# Antibody Fv replacements against human PPT2

The Fv covers a patch of human lysosomal thioesterase PPT2 where surface loops meet a helical segment and short stretches of strand. The patch offers exposed backbone, nonpolar side chains and scattered charges.

Target sequence: SYKPVIVVHGLFDSSYSFRHLLEYINETHPGTVVTVLDLFDGRESLRPLWEQVQGFREAVVPIMAKAPQGVHLICYSQGGLVCRALLSVMDDHNVDSFISLSSPQMGQYGDTDYLKWLFPTSMRSNLYRICYSPWGQEFSICNYWHDPHHDDLYLNASSFLALINGERDHPNATVWRKNFLRVGHLVLIGGPDDGVITPWQSSFFGFYDANETVLEMEEQLVYLRDSFGLKTLLARGAIVRCPMAGISHTAWHSNRTLYETCIEPWLS

Starting Fv: VH: QVQLVQSGAEVKKPGSSVKVSCKASGGTFSNYAISWVRQAPGQGLEYLGYIIPEYGTSNYNEKFKGRVTITADKSTSTAYMELSSLRSEDTAVYYCARGSKWFDSTPYYMDVWGQGTMVTVSS VL: DVVMTQSPLSLPVTLGQPASISCRSSQSLVHSDGNTYLYWFQQRPGQSPRRLIYKVSNRDSGVPDRFSGSGSGTDFTLKISRVEAEDVGVYYCMQGTYWPPTFGQGTKLEIK

Backbone model:
């Protein structure tokens, strides 16, 4: 009787990471069909995000077709960007709750161990030289890199984030907005102790201005212009914000309090 | 300027519960984190947890797992901290403190403090 | 939890002389956003704590300029350039980079 749940993992991740989340769902919503998509695992999560979107789209179609009453998406970290793109490109999706679990929705501007592993001599201040090149855009991390001090390069070079945000003109913008607006609820989850998503407010569509002051969703141009539907969703009461301090990046899917407070109410 | 005014001193028996209130006046309340910190007599400061009243989200220091509950009432601009299963070592002054706006930075700035509430646990 | 260690725990100082309080953390306090969430609080006798310094070196409004904070990584210092009688109290450092926030043991400043 509960809608099926589709889970999309993040960078260097796999379906095993969600074993505790699966336990929580089984305890509170017994009989729910939960599918953790086992695609682009580990190093394959570095493939260009549009390639990942295509693969995940193919996987979700049969699941959605078998559930005419709708489905829920729980999308973690990088996976939240994959899911938002899915909702834009699919004109026939039937997603009720899109649950974005600490995802860099407005981009990333922070040093991480993974970035140091990939680009050992780089720092956040100079990574734009790599990420805003054709070669850099072949890596998923660079597809949502958002350097607030080089916004012109971001707008021109981003092959993914600037497009799905409607920050760069493209012929599909109106259709993608229409498709995204078909979601029932957008549930935004994140917090200041994440330690990876930078700024952590990116999970709530906040981001840095040129002075590294974080502007809220409602202060962003993409919201004010309603480029992909955020203003419309908020006006409908369809955006749920669930900030929680004290949770690290790898613990969002294994914290019972977070699940009960922020996820469980939306798994009808 | 915002001020935080706490409820009065309490004397409690072991095994009982205490609920301390923290009322904000002269400023905005709901979009700030409200933290609770305690100080046993002659001792240092210990963080208990927080709430963000606008969203009703809270989290607690693991040391107090299952015993502390922090809530808020946006309509009265009041936060509450309830500590159950009281022990003599819970004798302390309990402070509320307002942090930064939840969205601006980490919520632990604690720039405005209440006057404190003495809770004495004795048999 | 991150352990914060203050030194000294007791600091008798002659009026008008400088004072220095050290705070050391068990791990780096540099947040993923590049900030260091290290705070200093003052608690005068019989009063609530009052924040003096946020993010290592930024003085709060109304805090005299004789107070300064410095440091990086794991080692931090609060300095008072010229101690006044009103500076008597206990000083705490606190880290807010890692959950849960944790305090140092306190340094009791006294006029000798």
């Amino acid at each position: 009787s509960y809608k099926p749940v589709i889970v999309v993992h993040g960078l260097f991740d796999s379906s095993y990471s969600f074993r505790h989340l699966l336990e929580y769902i089984n305890e509170t919503h017994p009989g729910t069909v939960v599918t953790v998509l086992d695609l682009f695992d580990g190093r394959e999560s570095l493939r260009p995000l549009w390639e990942q979107v295509q693969g995940f789209r193919e996987a979700v179609v049969p699941i959605m077709a078998k559930a005419p009453q709708g489905v829920h998406l729980i999308c973690y970290s990088q996976g939240g960007l994959v899911c938002r793109a899915l909702l834009s490109v699919m004109d026939d999706h039937n997603v009720d709750s899109f649950i974005s679990l600490s995802s860099p929705q407005m981009g990333q501007y922070g040093d991480t161990d993974y970035l140091k592993w990939l680009f050992p001599t780089s720092m956040r201040s100079n990574l734009y030289r790599i990420c805003y090149s054709p070669w850099g855009q072949e890596f998923s991390i660079c597809n949502y890199w958002h350097d607030p001090h080089h916004d012109d390069l971001y707008l021109n070079a981003s092959s993914f984030l600037a497009l799905i945000n409607g920050e760069r003109d493209h012929p599909n913008a109106t259709v993608w907005r229409k498709n995204f607006l078909r979601v029932g609820h957008l549930v935004l989850i994140g917090g200041p102790d994440d330690g990876v998503i930078t700024p952590w407010q990116s999970s709530f569509f906040g981001f840095y201005d040129a002075n590294e002051t974080v502007l809220e969703m409602e202060e962003q141009l993409v919201y004010l212009r309603d480029s992909f539907g955020l203003k419309t969703l908020l006006a409908r009461g369809a955006i749920v914000r669930c900030p929680m301090a004290g949770i690290s990046h790898t613990a969002w899917h294994s914290n019972r309090t977070l699940y009960e407070t922020c996820i469980e109410p939306w798994l009808s | 300027q915002v001020q935080l005014v706490q409820s009065g001193a309490e004397v409690k028996k072991p095994g009982s519960s205490v609920k301390v209130s923290c009322k904000a006046s002269g400023g905005t309340f709901s979009n700030y984190a409200i933290s609770w910190v305690r100080q046993a007599p002659g001792q240092g400061l210990e963080y208990l947890g927080y709430i963000i009243p606008e969203y009703g989200t809270s989290n607690y220091n693991e040391k107090f797992k299952g015993r502390v509950t922090i809530t808020a009432d946006k309509s009265t601009s009041t936060a509450y901290m309830e500590l159950s299963s009281l022990r003599s070592e819970d004798t302390a002054v309990y402070y509320c403190a307002r942090g930064s706006k939840w969205f601006d930075s980490t919520p632990y700035y604690m720039d405005v403090w209440g006057q404190g509430t003495m809770v004495t646990v004795s048999s | 939890d991150v352990v914060m260690t203050q030194s000294p725990l007791s600091l008798p100082v002659t009026l008008g002389q400088p004072a220095s309080i050290s705070c050391r953390s068990s791990q780096s306090l540099v947040h993923s956003d590049g900030n260091t969430y290290l705070y200093w609080f003052q608690q005068r006798p019989g009063q609530s704590p009052r924040r003096l310094i946020y993010k290592v070196s930024n003085r709060d409004s109304g805090v005299p300029d004789r107070f300064s904070g410095s440091g990086s990584g794991t080692d931090f210092t609060l300095k008072i350039s010229r101690v006044e009688a009103e500076d008597v109290g206990v000083y705490y450092c606190m880290q807010g980079t890692y959950w849960p926030p944790t305090f140092g043991q306190g340094t009791k400043l006294e006029i000798k």

All structures and binding changes here are computational predictions, with no laboratory measurement behind them. H: and L: mark the binder's heavy and light chains, and residues without a prefix belong to PPT2. Numbering is sequential along each chain.

At the start, CDR-H2 lies along R241 to A245, CDR-H3 reaches from P192 across W200 and F204 to E216, and the light chain meets the loop around D193. Each variant is compared with the baseline, the best design so far.

## H:S58A and L:S32T

H:S58A with L:S32T is predicted to be neutral. H:A58 grazes M244, as the serine does, and also T257. L:T32 trades packing on G195 for a hydrogen bond to T198, while L:H31 loses its bond to the P192 backbone, so gains and losses may cancel.

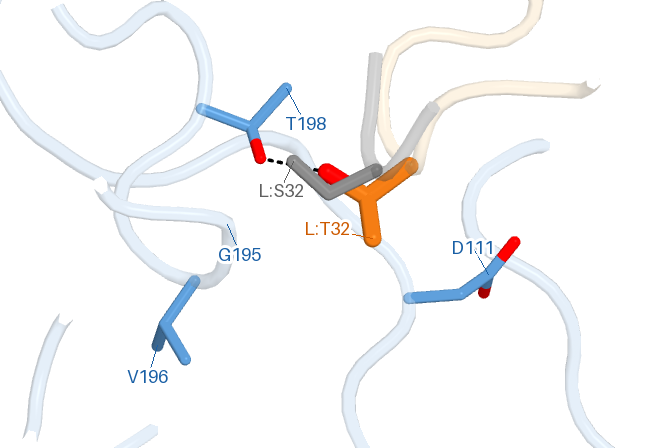
L:S32T near G195 and T198, with the old side chain gray, the new one orange and target residues blue. Only one of the repeated predictions is pictured each time, with dashes for its possible hydrogen bonds; the description keeps to bonds found in a majority of the models.

## H:S58A and H:F103Y

Pairing H:S58A with H:F103Y is predicted to be deleterious. H:F103 rests against Q201, V214, L215 and E216. Tyrosine keeps the backbone hydrogen bond to Q201 but packs only against E216, suggesting that the added hydroxyl fits this partly nonpolar site poorly. H:A58 stays marginal.

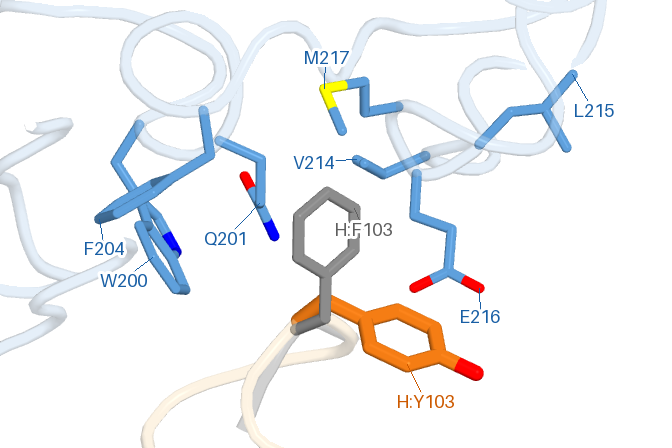
H:F103Y among Q201, V214, L215 and E216.

## H:S58A, H:S100R and H:K101S

The prediction for H:S58A, H:S100R and H:K101S is strongly deleterious. Neither H:S100 nor H:K101 has a steady target contact, yet the variant cannot be placed reliably on PPT2. Moving the positive charge may disturb the shape of CDR-H3, though no single replacement can be blamed.

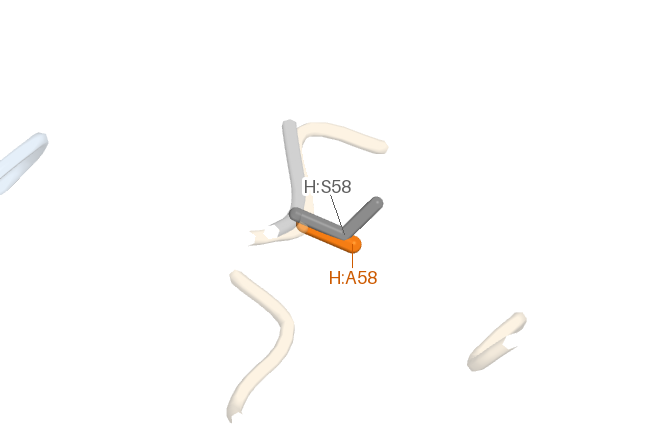
H:S58A, with the old binder laid onto the new pose and no target residue close enough to draw.

## H:S58A and H:D104G

Combining H:S58A and H:D104G has a large deleterious effect in the prediction. H:A58 still grazes M244, and glycine gives up only a faint contact with Q201, too little to explain the drop. Its flexibility may loosen the loop beside H:F103.

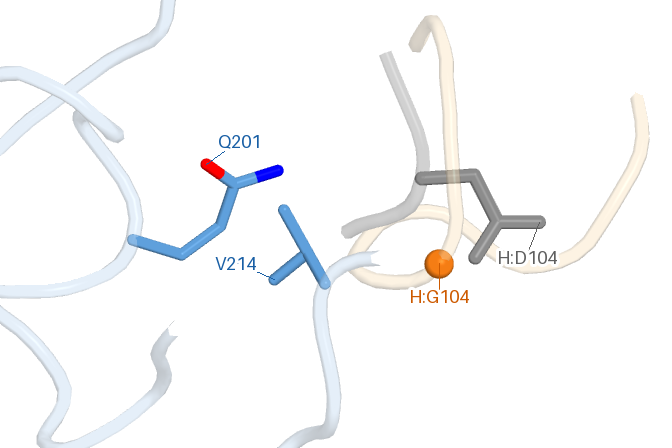
H:D104G near Q201 and V214.

## H:S58A and H:N59H

H:S58A with H:N59H is predicted to be deleterious, with some doubt. Histidine keeps the hydrogen bond to the A245 backbone and adds packing on M244 and G246, while H:A58 remains peripheral. H:T57 gains C242 and H:P107 loses P192. These mixed changes offer no clear cause.

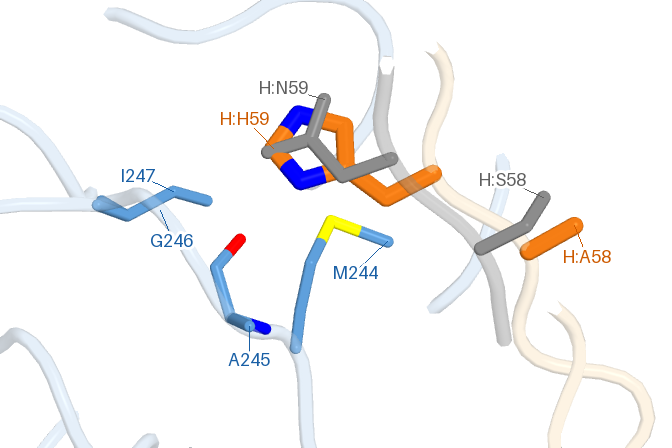
H:N59H and H:S58A beside M244, A245 and G246.

## H:S58A and H:N59S

Together, H:S58A and H:N59S are predicted to be beneficial. Serine keeps the bond to the A245 backbone and also packs against that residue, while H:A58 only brushes M244. H:T57 gains C242 and the L:W99 backbone bonds to D193, although H:Y50 loses its bond to A245. The smaller side chains may let the Fv settle differently. Both replacements enter the baseline.

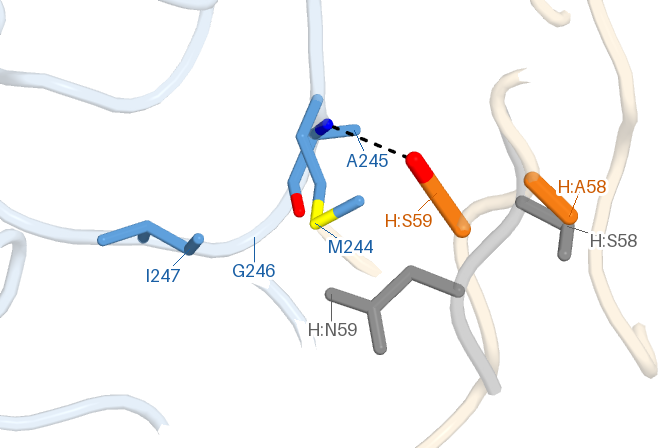
H:N59S and H:S58A beside M244, A245 and G246.

## H:S59N and H:F103L

A strongly deleterious outcome is predicted for H:S59N with H:F103L, and no dependable pose emerges. Asparagine at H:59 is compatible with the starting pose, so suspicion falls on leucine, which lacks the flat ring that lies against Q201 and V214 to E216. The variant does not separate the two effects.

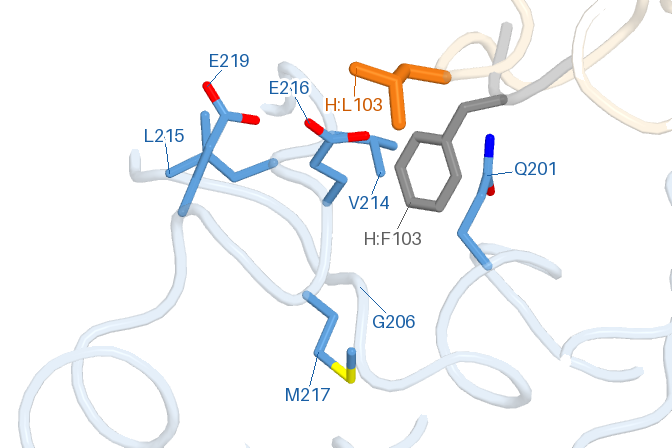
H:F103L near Q201, V214, L215 and E216.

## H:A33Y, H:S59N, L:H31R, L:S32N and L:D33R

The set H:A33Y, H:S59N, L:H31R, L:S32N and L:D33R is predicted to be beneficial. H:Y33 reaches A245, which alanine does not, and H:N59 keeps the A245 backbone bond while packing on M244. Where the baseline histidine has no steady contact, L:R31 bonds to the P192 backbone and forms a salt bridge with D193.

L:N32 exchanges a faint R124 contact for a bond to the G195 backbone. L:R33 newly meets T198 and bonds to Y208, despite the like charge of nearby R124, while L:W99 loses D193 and A245. Charge pairing with D193 plausibly helps, but the credit belongs to the set, all of which is carried forward.

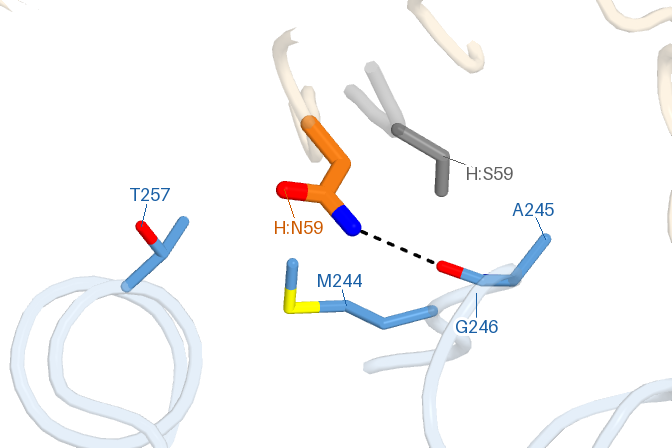
H:S59N beside M244, A245 and G246.

## H:I52L and H:F103Q

H:I52L plus H:F103Q is predicted to be strongly deleterious, leaving the Fv without a reliable placement. In the baseline, H:I52 lies on P243 and H:F103 against Q201 and V214 to E216. Altered branching at the first site, a flexible polar side chain at the second, or both may undo that packing.

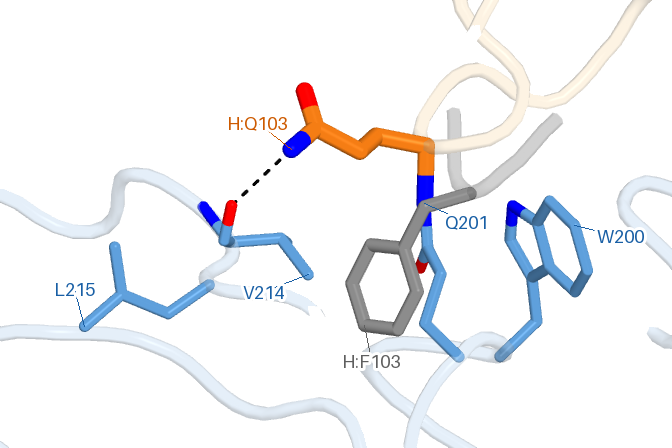
H:F103Q near W200, Q201, V214 and L215, with the old binder laid onto the new pose.

## L:N32F and L:R33D

L:N32F and L:R33D come out neutral in the prediction. Phenylalanine packs on G195 in place of a hydrogen bond. Aspartate gives up T198 and Y208 but removes the positive charge near R124, which may compensate. The baseline stands.

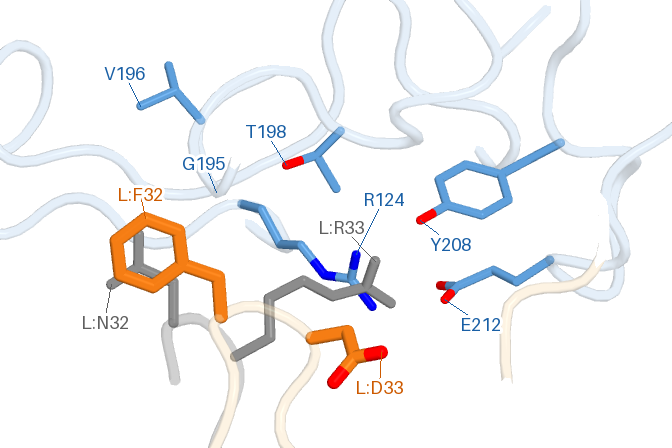
L:N32F and L:R33D near R124, G195, T198 and Y208.

## H:N31T, H:Y50I, H:P107A, L:N32Y and L:R33T

A slightly beneficial effect is predicted for H:N31T, H:Y50I, H:P107A, L:N32Y and L:R33T. H:31 has no steady contact either way. H:I50 keeps the packing on A245 without tyrosine's hydrogen bond, and H:A107 only skims P192 and A245, where proline packs on the latter. L:Y32 and L:T33 lose their predecessors' hydrogen bonds and merely brush G195 and T198, respectively.

These thinner contacts do not explain the gain, though relief of repulsion from R124 may contribute. The whole set joins the baseline.

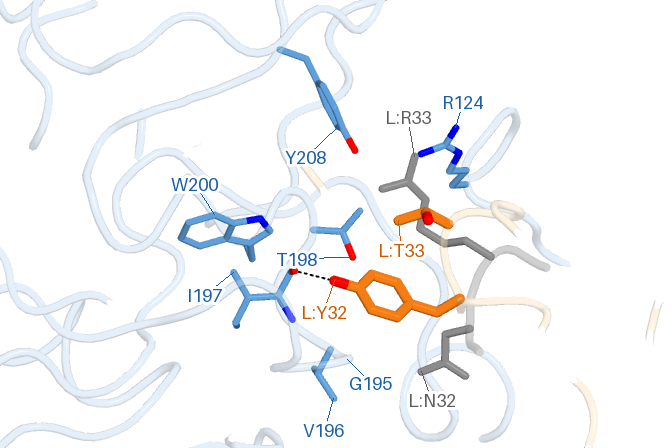
L:N32Y and L:R33T near R124, G195, T198 and Y208.

## H:A107P

Restoring proline with H:A107P is predicted to be neutral. Its ring turns a faint contact with P192 into packing, and H:S105 gains a hydrogen bond to W200. These additions appear to count for little here, and the baseline keeps alanine.

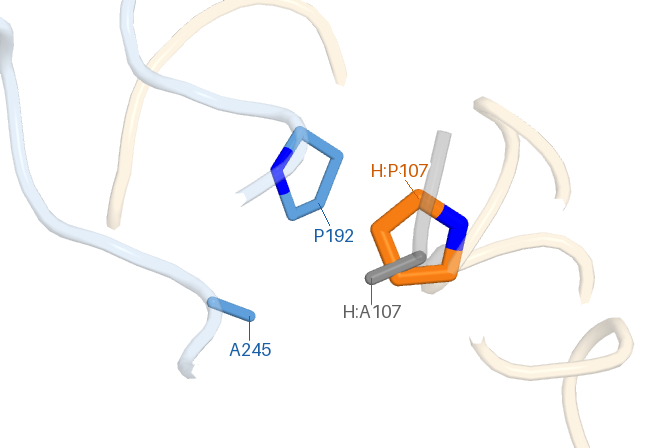
H:A107P near P192 and A245.

## L:Y32L

For L:Y32L, the predicted effect is neutral. Leucine packs on D111 and V196, whereas tyrosine only grazes G195, and H:S105 again bonds to W200. The position seems to tolerate quite different side chains. Tyrosine stays.

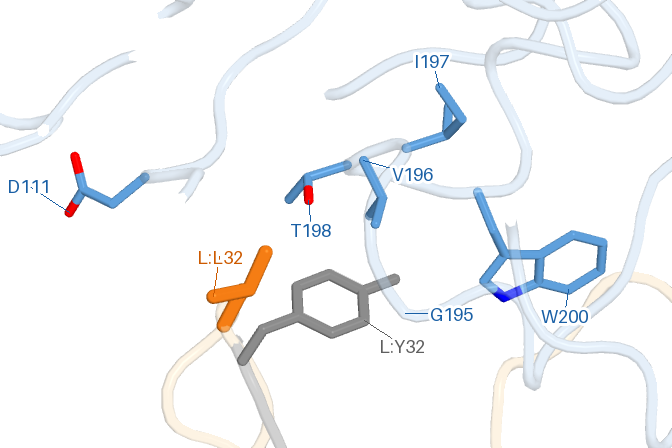
L:Y32L beside D111, G195 and V196.

## H:T31S

H:T31S is predicted to be neutral and is not retained. Neither residue holds a steady contact with PPT2, so losing a methyl group presumably leaves the interface undisturbed.

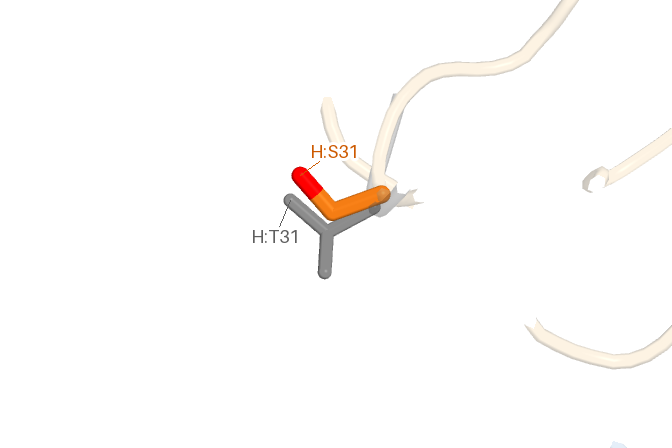
H:T31S, with no target residue close enough to draw.

## H:A107P and L:Y98K

H:A107P with L:Y98K is predicted to be slightly beneficial. Proline again firms up the P192 contact, and H:S105 bonds to W200. Since H:A107P alone is neutral, lysine or the combination may supply the margin. Contacts do not show how, because neither residue at L:98 steadily touches the target. Both replacements are carried forward.

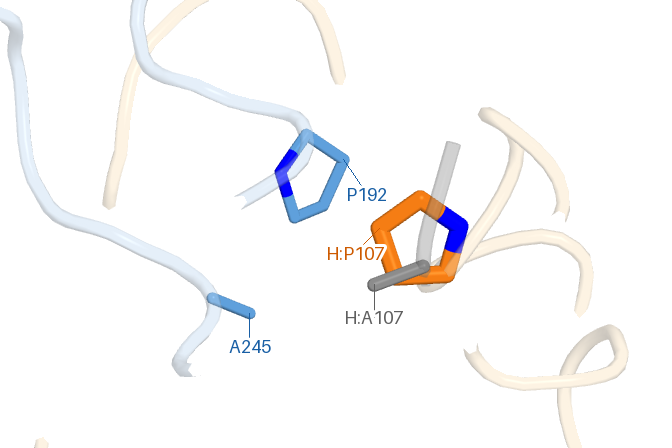
H:A107P near P192 and A245.

## H:F103N

On its own, H:F103N is predicted to be deleterious. Asparagine retains the backbone bond to Q201 and adds a hydrogen bond to E216, but the ring's packing on Q201, V214, L215 and E216 disappears. Among other shifts, H:S105 loses W200 and L:Y32 gains V196. A small polar group apparently cannot make up for the broad nonpolar face.

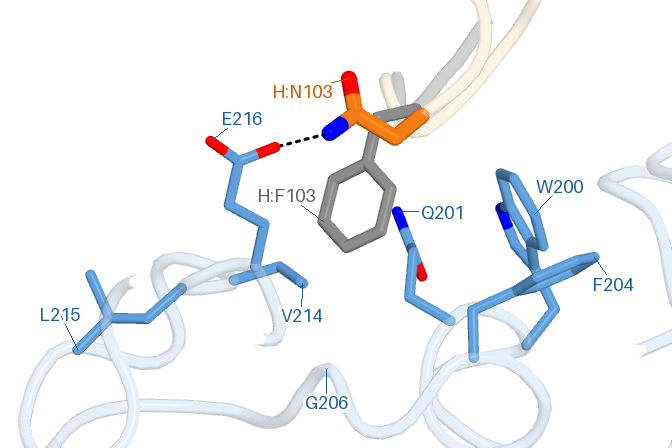
H:F103N among Q201, V214, L215 and E216.

## L:T33E and L:K98R

The prediction for L:T33E with L:K98R is neutral. Glutamate brushes R124 and Y208 as well as T198 but forms no salt bridge, and L:R98, like lysine, has no steady contact. H:N59 gains M244 and G246 while H:Y33 and H:I50 lose A245, possibly an even trade. The baseline is unchanged.

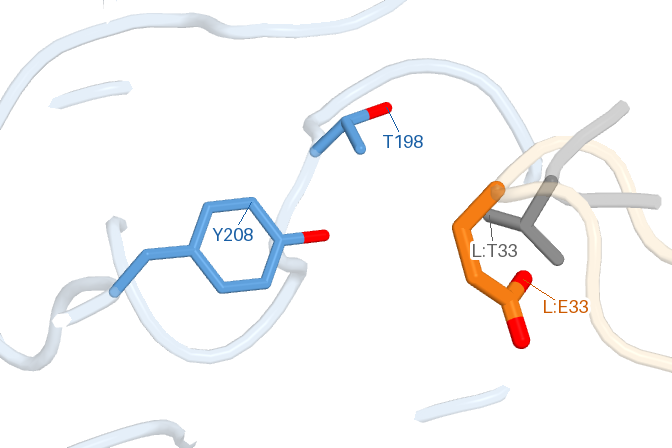
L:T33E near T198 and Y208.

## H:G56S and L:K98Y

H:G56S and L:K98Y are together predicted to be neutral, and neither is kept. Serine skims T261 as glycine does, and L:98 still lacks a steady contact. This suggests that any advantage of lysine there is small.

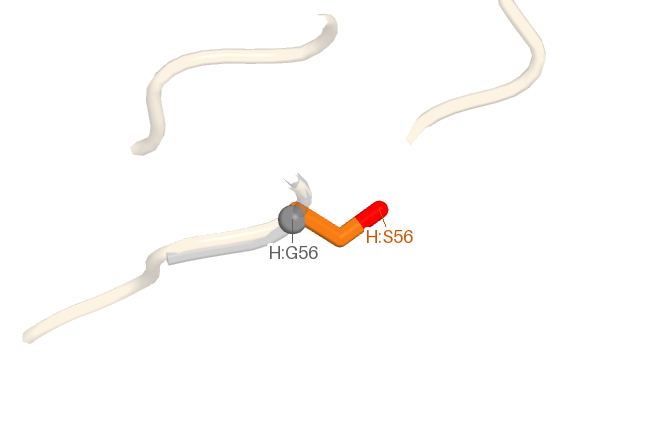
H:G56S, with no target residue close enough to draw.

## H:N59H

Made alone, H:N59H is predicted to be neutral. Histidine preserves the A245 backbone bond and adds packing on M244 and G246. Elsewhere, gains by H:P107 and L:Y32 accompany lost packing of H:I50 on A245, H:T57 on M244 and H:Y108 on D193. The larger ring seems to redistribute contacts without improving the fit, and asparagine stays.

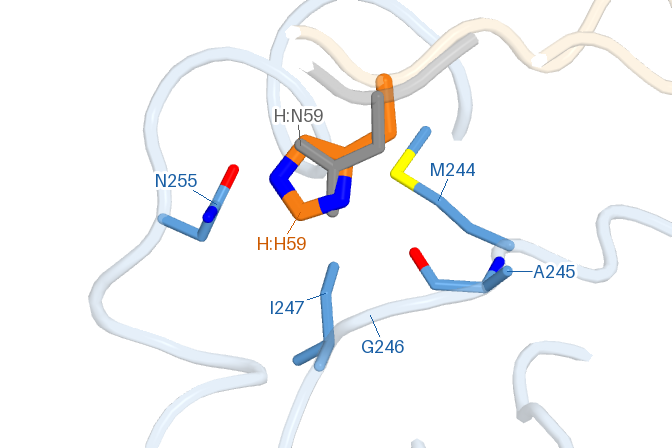
H:N59H beside M244, A245 and G246.

## The resulting Fv

The best design is the baseline set by H:A107P with L:Y98K, and its predicted binding is far better than that of the starting Fv. Its net replacements are H:N31T, H:A33Y, H:Y50I, H:S58A, L:H31R, L:S32Y, L:D33T and L:Y98K.

Final Fv: VH: QVQLVQSGAEVKKPGSSVKVSCKASGGTFSTYYISWVRQAPGQGLEYLGIIIPEYGTANYNEKFKGRVTITADKSTSTAYMELSSLRSEDTAVYYCARGSKWFDSTPYYMDVWGQGTMVTVSS VL: DVVMTQSPLSLPVTLGQPASISCRSSQSLVRYTGNTYLYWFQQRPGQSPRRLIYKVSNRDSGVPDRFSGSGSGTDFTLKISRVEAEDVGVYYCMQGTKWPPTFGQGTKLEIK

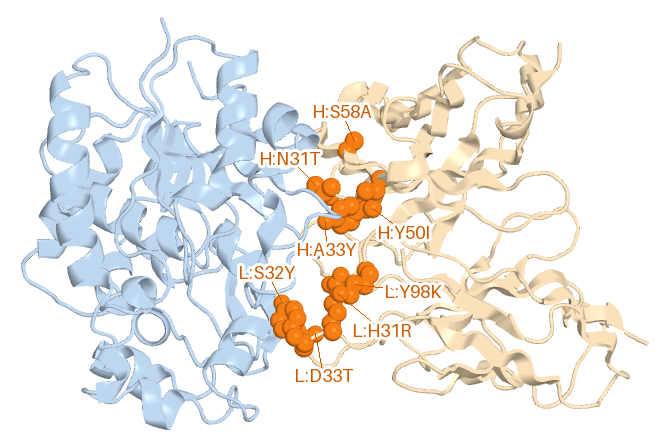
The final complex, with PPT2 pale blue, the binder pale orange and side chains that differ from the start as orange spheres.

## What PPT2 wants from a binder

The predictions favor an aromatic core in CDR-H3. In the confidently modelled final interface, H:W102, which is never varied, lies on W200, F204, R241 and P243. H:F103 covers Q201 and V214 to E216, and every variant replacing it fares worse, although only asparagine is tested alone.

Along R241 to A245, the favored design combines packing from H:Y33, H:I50, H:I52 and H:Y55 with small polar residues at H:57 and H:59 that bond to the target backbone. Asparagine or serine serves at H:59, while histidine brings no predicted gain. At the acidic loop, L:R31 pairs with D193, H:Y108 hydrogen-bonds to it and H:P107 rests on P192, though the arginine's benefit is never isolated.

H:31, L:32, L:33 and L:98 appear tolerant, and extra contacts from L:32 or L:33 need not improve predicted binding. The predictions argue against replacing H:F103, putting glycine at H:104, or changing H:S100 and H:K101 together: CDR-H3 residues with little target contact may still hold the aromatic core in place.